Interviewer: The target is a DEAD/DEAH box helicase from Limosilactobacillus.

Its sequence is: MYQLRDYQQETVDNIYKSIRQGHHSIMVQQPPRTGKTVIMADIARRATAKGNRIIFIVHRQEIVEQVIKTFKNNDVDMNLAQIGMVQTFTRHIDKLKPPAIIFVDEAHHALAETYRRILDGFPKAYKLLFTATPYRLNGKGFTDVADDLITGKSVPWLIKHSFLAPVDYYAPSQIDISKLRTKSTGDFSCLLYTS

The starting minibinder is: DEMKEIKKILAKKMKDVIEANVGKVTPGKLLGKLNDIVGEVADEYGVEDETDADNAMSALEDAVFAGEEFSEALAKKLIKIVEKALA

Co-folded model of the target and the binder:
């Protein structure tokens, strides 16, 4: 079982805080390779330990195997986990057992009808929508699919605190690191309310 | 082989749907229509291994941004993706 890093634990805590505040569909912004799957595995472990079912939607087939391995290694009850590609699940939605939580990886795709059919098909489920690029969701970002936004630490912050190496994130690129912006954790100035 | 012929049928049907819907639906709605075509072909020809079709859909989804118009230029790009993925 993986131990969460401090910034990952902070993200988990913020997700649960958002749920306690009454939100049901939460967008979680995290840069690539920051351990999003470990965060989701921790939440899935807690949920399945209480007998709750989950669905985990992935965009690419190779991610399915990686998520299964990560979930097994983090003591998720795999009998309660439905992990698969969005396209397959949408075509066979009648075979899905109703979940308490739906995890969506690469959720910048979440406006696509294939995703919407699953999300709308289980209206009581909490939706945890993970993406590095929430603004790709029609120029407003996340407001059409989520009612809260949780932002993670910026790439420059993670490099400064040795959670990412510049080579791991920017290799083989020659990107000037001084041009990267630092984002603060817990910036909730963008409220997800439909007028 | 038989799977190659089914993939040619799928590719033609997907291309026809893309062409017929230029400027008429959002790219997100189009992806739903294309996924429906995948299911219809799989049912008609008894396809159980949907891996190639799922990979094709993933490539199409990667090419589309939310809020984007479904232009002729995007349609040509999506058709090339279908041809490559289902070759």
């Amino acid at each position: 079982m993986y131990q969460l890093r401090d910034y990952q634990q902070e993200t988990v805590d913020n997700i649960y805080k958002s749920i306690r505040q009454g939100h049901h569909s939460i967008m979680v912004q995290q840069p690539p390779r920051t351990g999003k799957t470990v965060i989701m595995a921790d939440i899935a472990r807690r949920a399945t330990a209480k007998g709750n079912r989950i669905i985990f939607i992935v965009h690419r087939q190779e991610i399915v195997e990686q998520v299964i391995k990560t979930f097994k290694n983090n003591d998720v009850d795999m009998n309660l986990a439905q992990i698969g590609m969005v396209q397959t699940f949408t075509r066979h939605i009648d075979k899905l057992k109703p979940p308490a939580i739906i995890f969506v990886d690469e959720a910048h795709h979440a406006l696509a009808e294939t995703y919407r059919r699953i999300l709308d098909g289980f209206p009581k489920a909490y939706k945890l929508l993970f993406t590095a690029t929430p603004y790709r969701l029609n120029g407003k970002g996340f407001t059409d699919v989520a009612d809260d936004l949780i932002t993670g630490k910026s790439v420059p912050w993670l490099i400064k605190h040795s959670f990412l190496a510049p080579v791991d994130y920017y290799a083989p690129s020659q990107i000037d690191i001084s041009k990267l912006r630092t984002k603060s954790t817990g910036d909730f100035s963008c409220l997800l309310y439909t007028s | 082989d038989e799977m190659k012929e089914i993939k040619k049928i799928l590719a033609k049907k997907m291309k026809d749907v893309i062409e017929a819907n230029v400027g008429k639906v959002t790219p997100g709605k189009l992806l739903g229509k294309l996924n429906d075509i995948v299911g219809e072909v799989a049912d008609e020809y008894g396809v159980e291994d949907e891996t190639d079709a799922d990979n094709a859909m993933s490539a199409l989804e990667d090419a589309v941004f939310a809020g984007e118009e479904f232009s002729e230029a995007l349609a040509k790009k999506l058709i090339k993706i279908v041809e490559k993925a289902l070759a």

Designer: Every structure and binding outcome here is computationally predicted, not measured.

Interviewer: The first trial changes binder Gly32 to Asn. What happens?

Designer: This glycine in helix 2 grazes target Glu113, Thr114 and Arg117. The mutation comes out ahead in the prediction, so this design becomes the template, the basis for further mutations. Asparagine only brushes Glu113 and Thr114, so the contacts don't explain the gain.

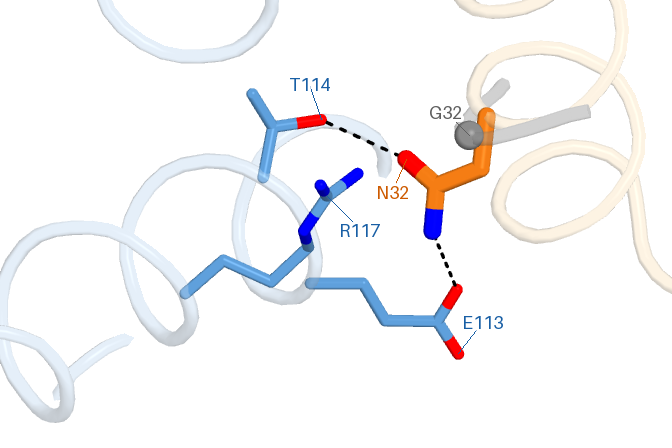
Binder Gly32 to Asn, old residue gray and new orange, with target Glu113, Thr114 and Arg117 in blue. Throughout, dashed lines are the polar contacts of just the one model drawn; the text goes by what most predictions agree on, which may be fewer bonds.

Interviewer: What about Gly28 to Phe with Glu61 to Asp?

Designer: Binder Gly28, in helix 2, lightly touches target Glu113, while Glu61, in helix 3, hydrogen-bonds to target His59 and Gln87. The predicted effect is strongly negative. No reliable binding arrangement emerges; added bulk, shortened reach or both could be responsible.

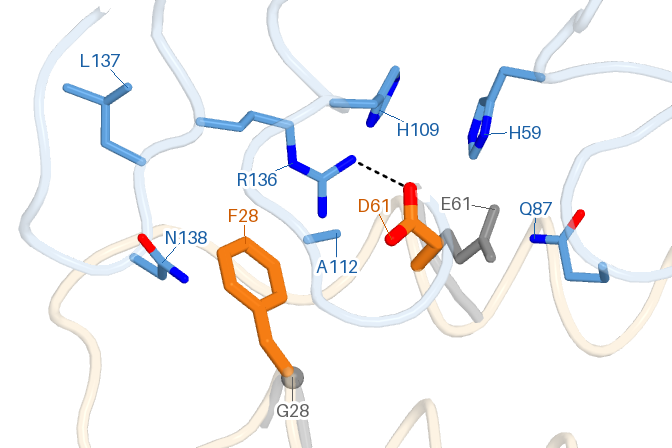
Glu61 to Asp and Gly28 to Phe, with target residues including His59, Gln87 and Ala112.

Interviewer: And Glu50 to His with Met57 to Ser?

Designer: Glu50, in a binder loop, forms a salt bridge with target Arg91 and a hydrogen bond with His92. Met57, in helix 3, rests against target Gln87. The modelled interaction gets much weaker. The binder finds no convincing placement, perhaps for want of that charge or that packing.

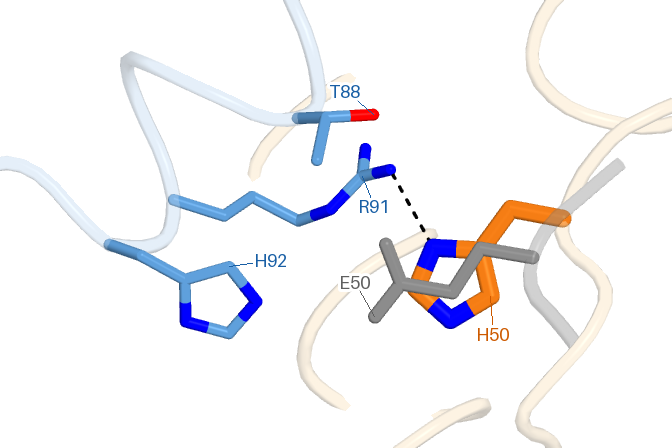
Glu50 to His, with target Thr88, Arg91 and His92.

Interviewer: How does Val38 to Ile with Glu61 to Tyr fare?

Designer: Val38, in helix 2, leans on target Arg91, and Glu61 bonds to target His59 and Gln87. The pair comes out far ahead in the prediction, and both join the template. Isoleucine keeps the Arg91 contact, while tyrosine lies against target His59, Val86, Gln87, Leu111 and Thr114. Binder Asp54 and Ser58 gain hydrogen bonds to Gln87. The ring plausibly fills a partly hydrophobic patch, though neither mutation is tested alone.

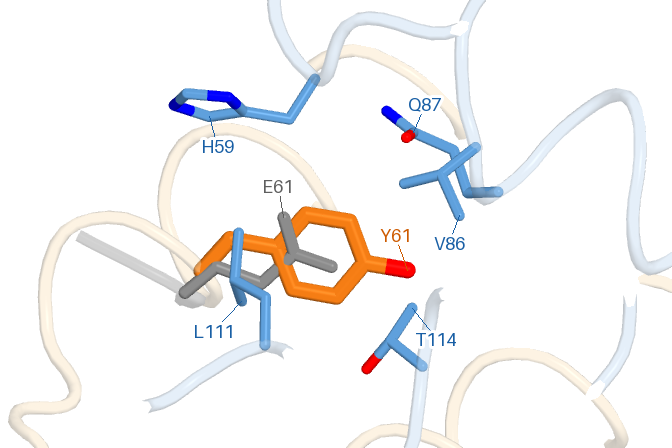
Glu61 to Tyr, with target His59, Val86, Gln87, Leu111 and Thr114.

Interviewer: What does Asn32 to Leu do?

Designer: In this template, Asn32 rests against target Arg117. The mutation is expected to reduce affinity. Leucine touches target Glu113, Thr114 and Arg117, but binder Thr26 loses its hydrogen bond to Glu113. A greasy side chain probably suits these charged surroundings poorly.

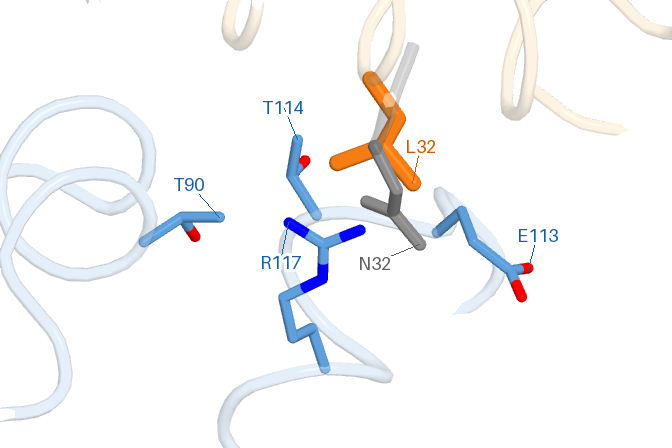
Asn32 to Leu, with target Thr90, Glu113, Thr114 and Arg117.

Interviewer: And Ile38 to Leu?

Designer: Ile38 sits against target Arg91. The prediction is essentially unchanged, so the template keeps isoleucine. Leucine makes the same contact, suggesting that either hydrophobic shape can cover arginine's carbon chain.

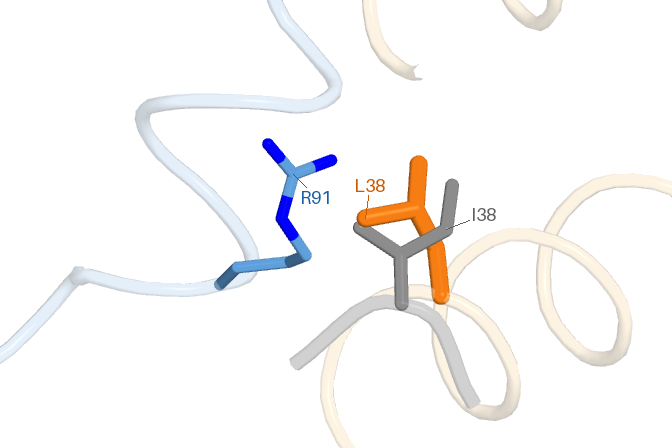
Ile38 to Leu, with target Arg91.

Interviewer: What about Asn32 to Asp with Ile38 to Thr?

Designer: The old residues contact target Arg117 and Arg91, respectively. This variant comes out behind in the prediction. Aspartate touches target Thr114 but sits near the negative Glu113. Threonine hydrogen-bonds to Arg91, while binder Asn35 loses its packing there. Charge repulsion or poorer packing could each contribute.

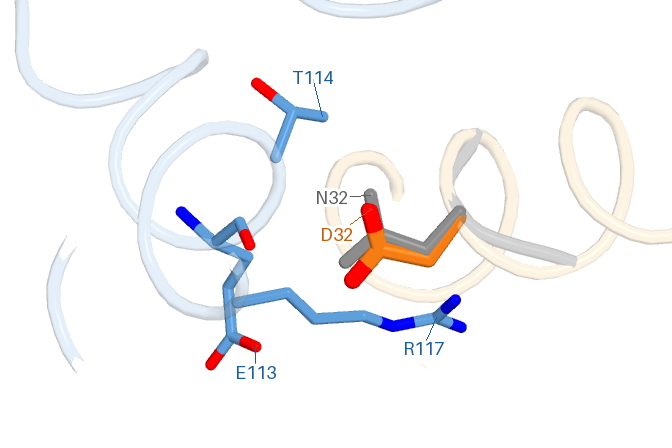
Asn32 to Asp, with target Glu113, Thr114 and Arg117, the old binder overlaid on the new pose.

Interviewer: The next trial pairs Asp54 to Lys with Asp62 to Asn.

Designer: Both are in helix 3. Asp54 touches target Met85, hydrogen-bonds with Gln87 and Thr88, and forms a salt bridge with Arg91; Asp62 bonds to target His59. The predicted effect is heavily negative, with no dependable bound structure. A positive lysine facing Arg91 is a likely cause, although the other mutation may contribute.

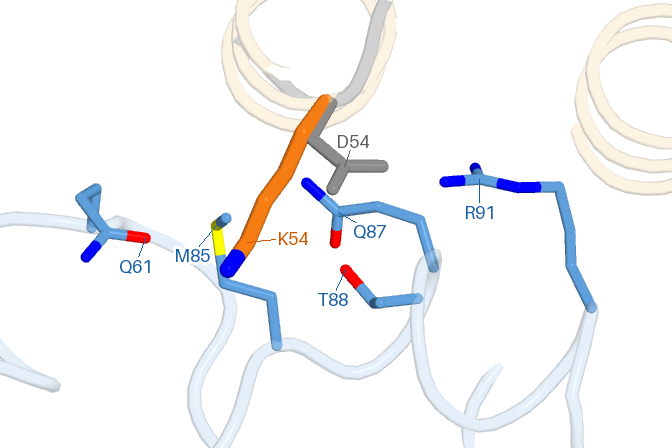
Asp54 to Lys, overlaid on the earlier pose, with target Gln61, Met85, Gln87, Thr88 and Arg91.

Interviewer: What happens with Met57 to Glu?

Designer: Met57 lies against target Gln87. The modelled interaction gets weaker. Glutamate keeps that contact and adds a salt bridge to target Arg91, but binder Asp54 and Ser58 lose their hydrogen bonds to Gln87. The new charge pair apparently fails to repay that disruption.

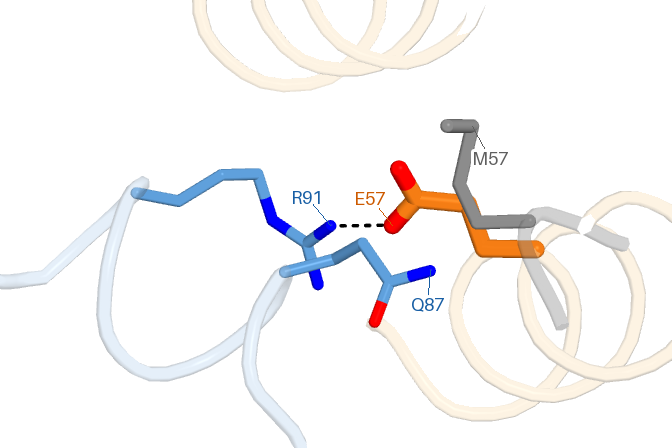
Met57 to Glu, with target Gln87 and Arg91.

Interviewer: And Gly28 to Asp?

Designer: Gly28 just grazes target Glu113. The predicted effect is negative. Aspartate touches target Ala112 and bonds to the backbone of Glu113, but approaches its negative charge, and binder Thr26 and Lys29 lose their hydrogen bonds to it. Crowding and repulsion may both matter.

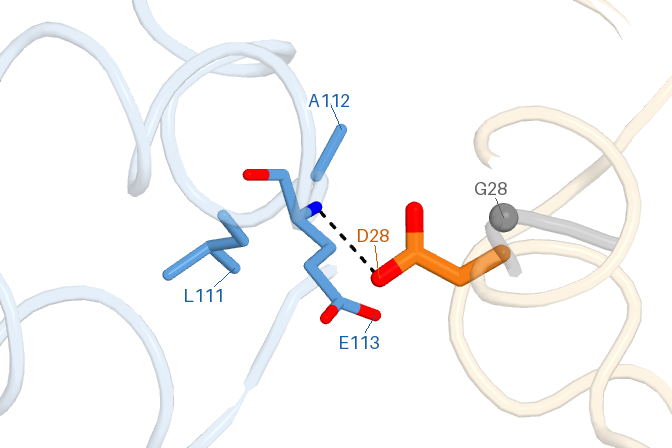
Gly28 to Asp, with target Leu111, Ala112 and Glu113.

Interviewer: How about Asn35 to Leu?

Designer: Asn35, in helix 2, hydrogen-bonds to the target's Gln87 backbone and to Arg91. This mutation is expected to reduce affinity sharply. Leucine rests against target Gln87 and Thr90 but makes neither bond. The two side chains are similar in size, so the amide appears to be what counts.

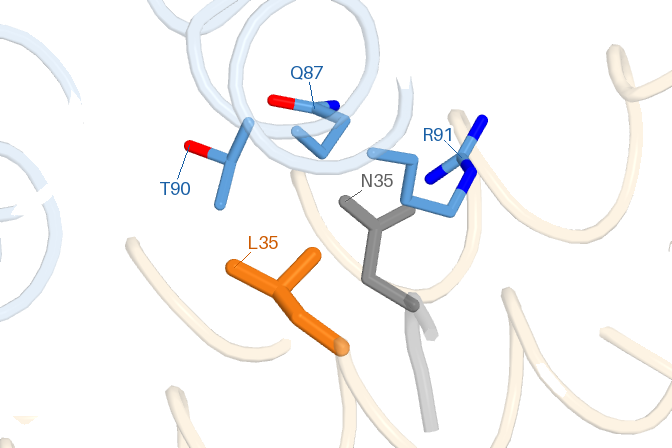
Asn35 to Leu, with target Gln87, Thr90 and Arg91.

Interviewer: What of Asp54 to Glu with Phe65 to Ser?

Designer: Asp54 engages target Met85, Gln87, Thr88 and Arg91, while Phe65, in helix 3, brushes target Ala110. The pair comes out far behind in the prediction. Glutamate keeps Thr88 and Arg91 but loses Met85 and Gln87, and serine skims target Leu111. The longer acid may fit badly, or losing the ring may be costly.

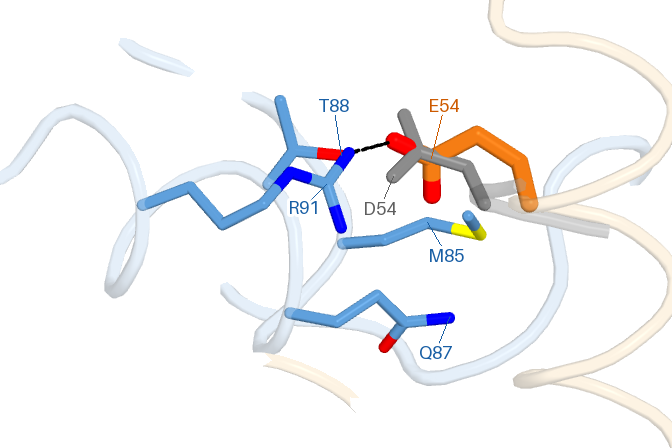
Asp54 to Glu, with target Met85, Gln87, Thr88 and Arg91.

Interviewer: And Gly28 to His?

Designer: The glycine has only its light contact with target Glu113. The modelled interaction gets far weaker. Histidine finds no stable partner, the binder shifts, and its Thr26 and Lys29 again let go of Glu113. This suggests there is little room for a side chain.

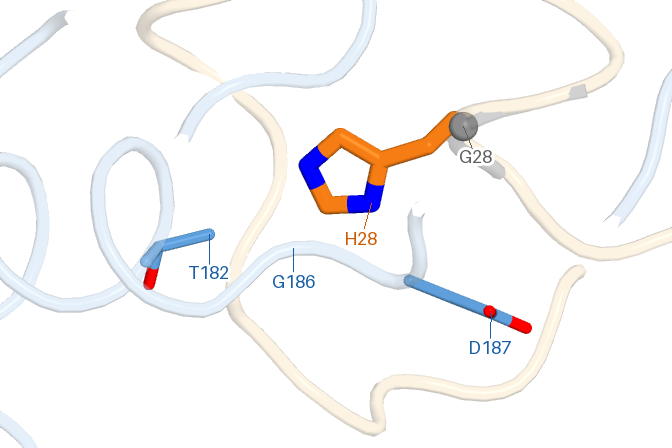
Gly28 to His, with target Thr182, Gly186 and Asp187, the old binder overlaid on the new pose.

Interviewer: What comes of Asp54 to Pro with Phe65 to Met?

Designer: Asp54 holds its network around target Thr88 and Arg91, and Phe65 grazes target Ala110. The predicted effect is severely negative, and the binder cannot be placed reliably. Proline removes the charge and tends to break helices, making it the likelier culprit, though the trial doesn't separate them.

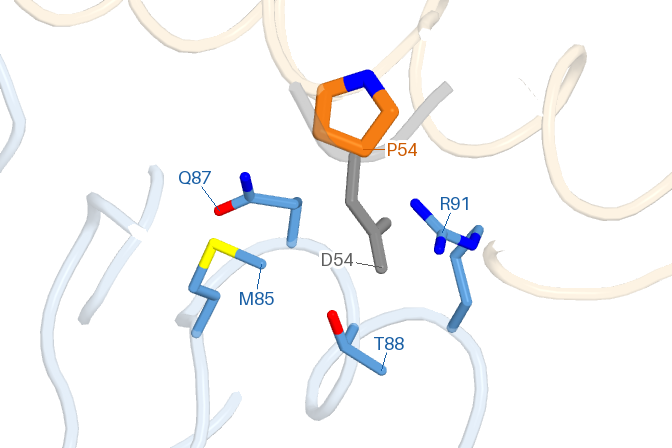
Asp54 to Pro, overlaid on the earlier pose, with target Met85, Gln87, Thr88 and Arg91.

Interviewer: And Asn32 to Ser with Met57 to Asp?

Designer: Asn32 contacts target Arg117, and Met57 target Gln87. Together the mutations are expected to reduce affinity greatly. Serine bonds to Arg117 and aspartate forms a salt bridge with target Arg91, but the binder moves, and its Thr26, Lys29 and Asp54 lose hydrogen bonds. As with glutamate, an acid at 57 may disturb its neighbours.

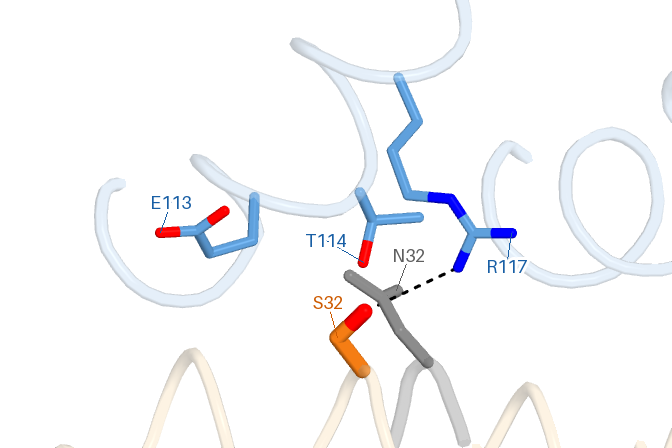
Asn32 to Ser, with target Glu113, Thr114 and Arg117.

Interviewer: What about Gly67 to Asn with Ser71 to Asp?

Designer: Both are binder loop residues without lasting target contact. The modelled interaction gets stronger, and both mutations enter the template. Neither new residue engages the target, but binder Leu31 now meets target Thr114, and binder Phe65 meets target His108. The loop may influence how the helices sit, but the contacts give no direct explanation.

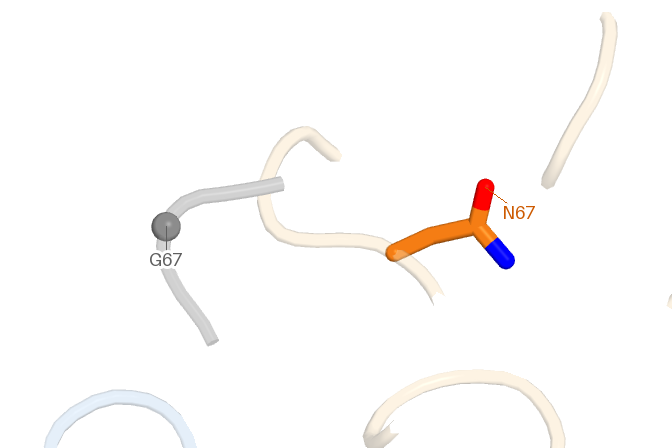
Gly67 to Asn, the old binder overlaid on the new pose, with no target residue near enough to draw.

Interviewer: How does Gly28 to Ser with Ala66 to Val fare?

Designer: Gly28 now skims target Ala110, Glu113 and Thr114, while the backbone of Ala66, in helix 3, bonds to target Lys179. The variant comes out far behind in the prediction. Serine bonds to Glu113's backbone and valine has no steady partner. The binder shifts, breaking its Thr26 and Lys29 bonds to Glu113. Even serine may crowd position 28, though valine could share the blame.

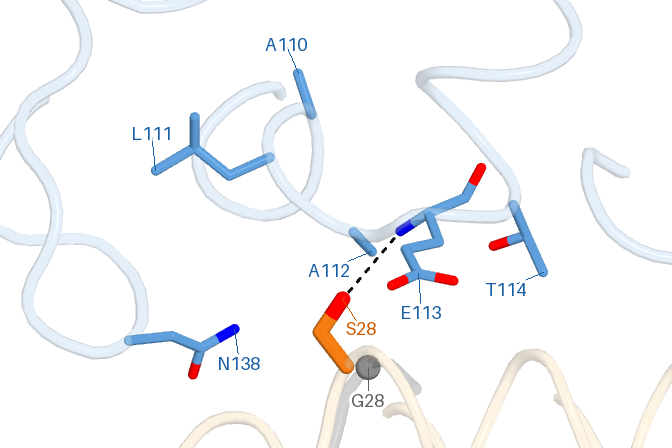
Gly28 to Ser, with target residues including Ala110, Glu113 and Thr114.

Interviewer: And Glu50 to Asp with Phe65 to Glu?

Designer: Glu50 pairs with target Arg91 and His92, and Phe65 lies against target His108 and Leu111. The predicted effect is strongly negative. Those contacts survive, but the new glutamate approaches target Glu106, and binder Asp54 loses its packing against target Gln87. Repulsion is a plausible cause, though the shorter acid at 50 may matter too.

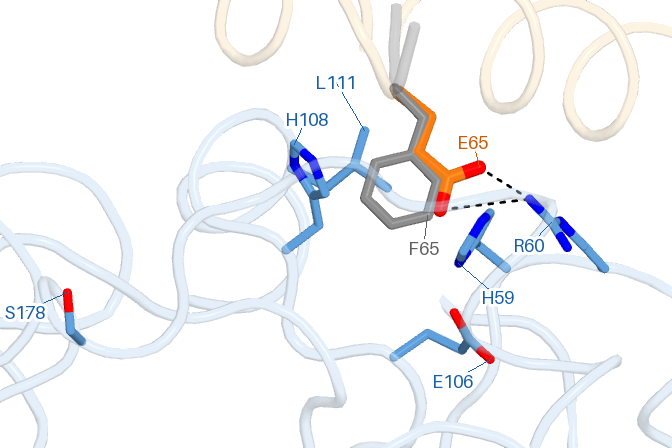
Phe65 to Glu, with target residues including Glu106, His108 and Leu111.

Interviewer: Which design is best overall?

Designer: The one carrying Gly32 to Asn, Val38 to Ile, Glu61 to Tyr, Gly67 to Asn and Ser71 to Asp. It comes out far ahead of the start in the prediction, with a confidently modelled interface.

Its sequence is: DEMKEIKKILAKKMKDVIEANVGKVTPGKLLNKLNDIIGEVADEYGVEDETDADNAMSALYDAVFANEEFDEALAKKLIKIVEKALA

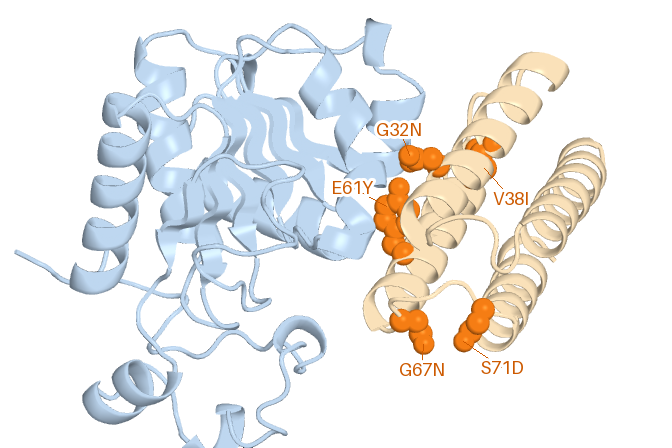
The final complex, target pale blue and binder pale orange, with side chains that differ from the start as orange spheres.

Interviewer: So what does this target want from a binder?

Designer: The predictions favor a polar network around target Gln87, Thr88 and Arg91, supplied by an amide at binder position 35, glutamate at 50 and aspartate at 54. Beside it, they favor hydrophobic packing from isoleucine or leucine at 38 and methionine at 57. Aromatic rings at 61 and 65 appear to suit the surface around target His59, His108 and Leu111. The evidence for 50, 54, 61 and 65 comes from paired mutations, as does that for the loop's Asn67 and Asp71.

Near target Glu113, the predictions favor glycine at binder position 28 and neutral, polar asparagine at 32. They argue against leucine at 32 or 35, acids at 57 or near target Glu106 and Glu113, and new contacts that come at the cost of existing hydrogen bonds.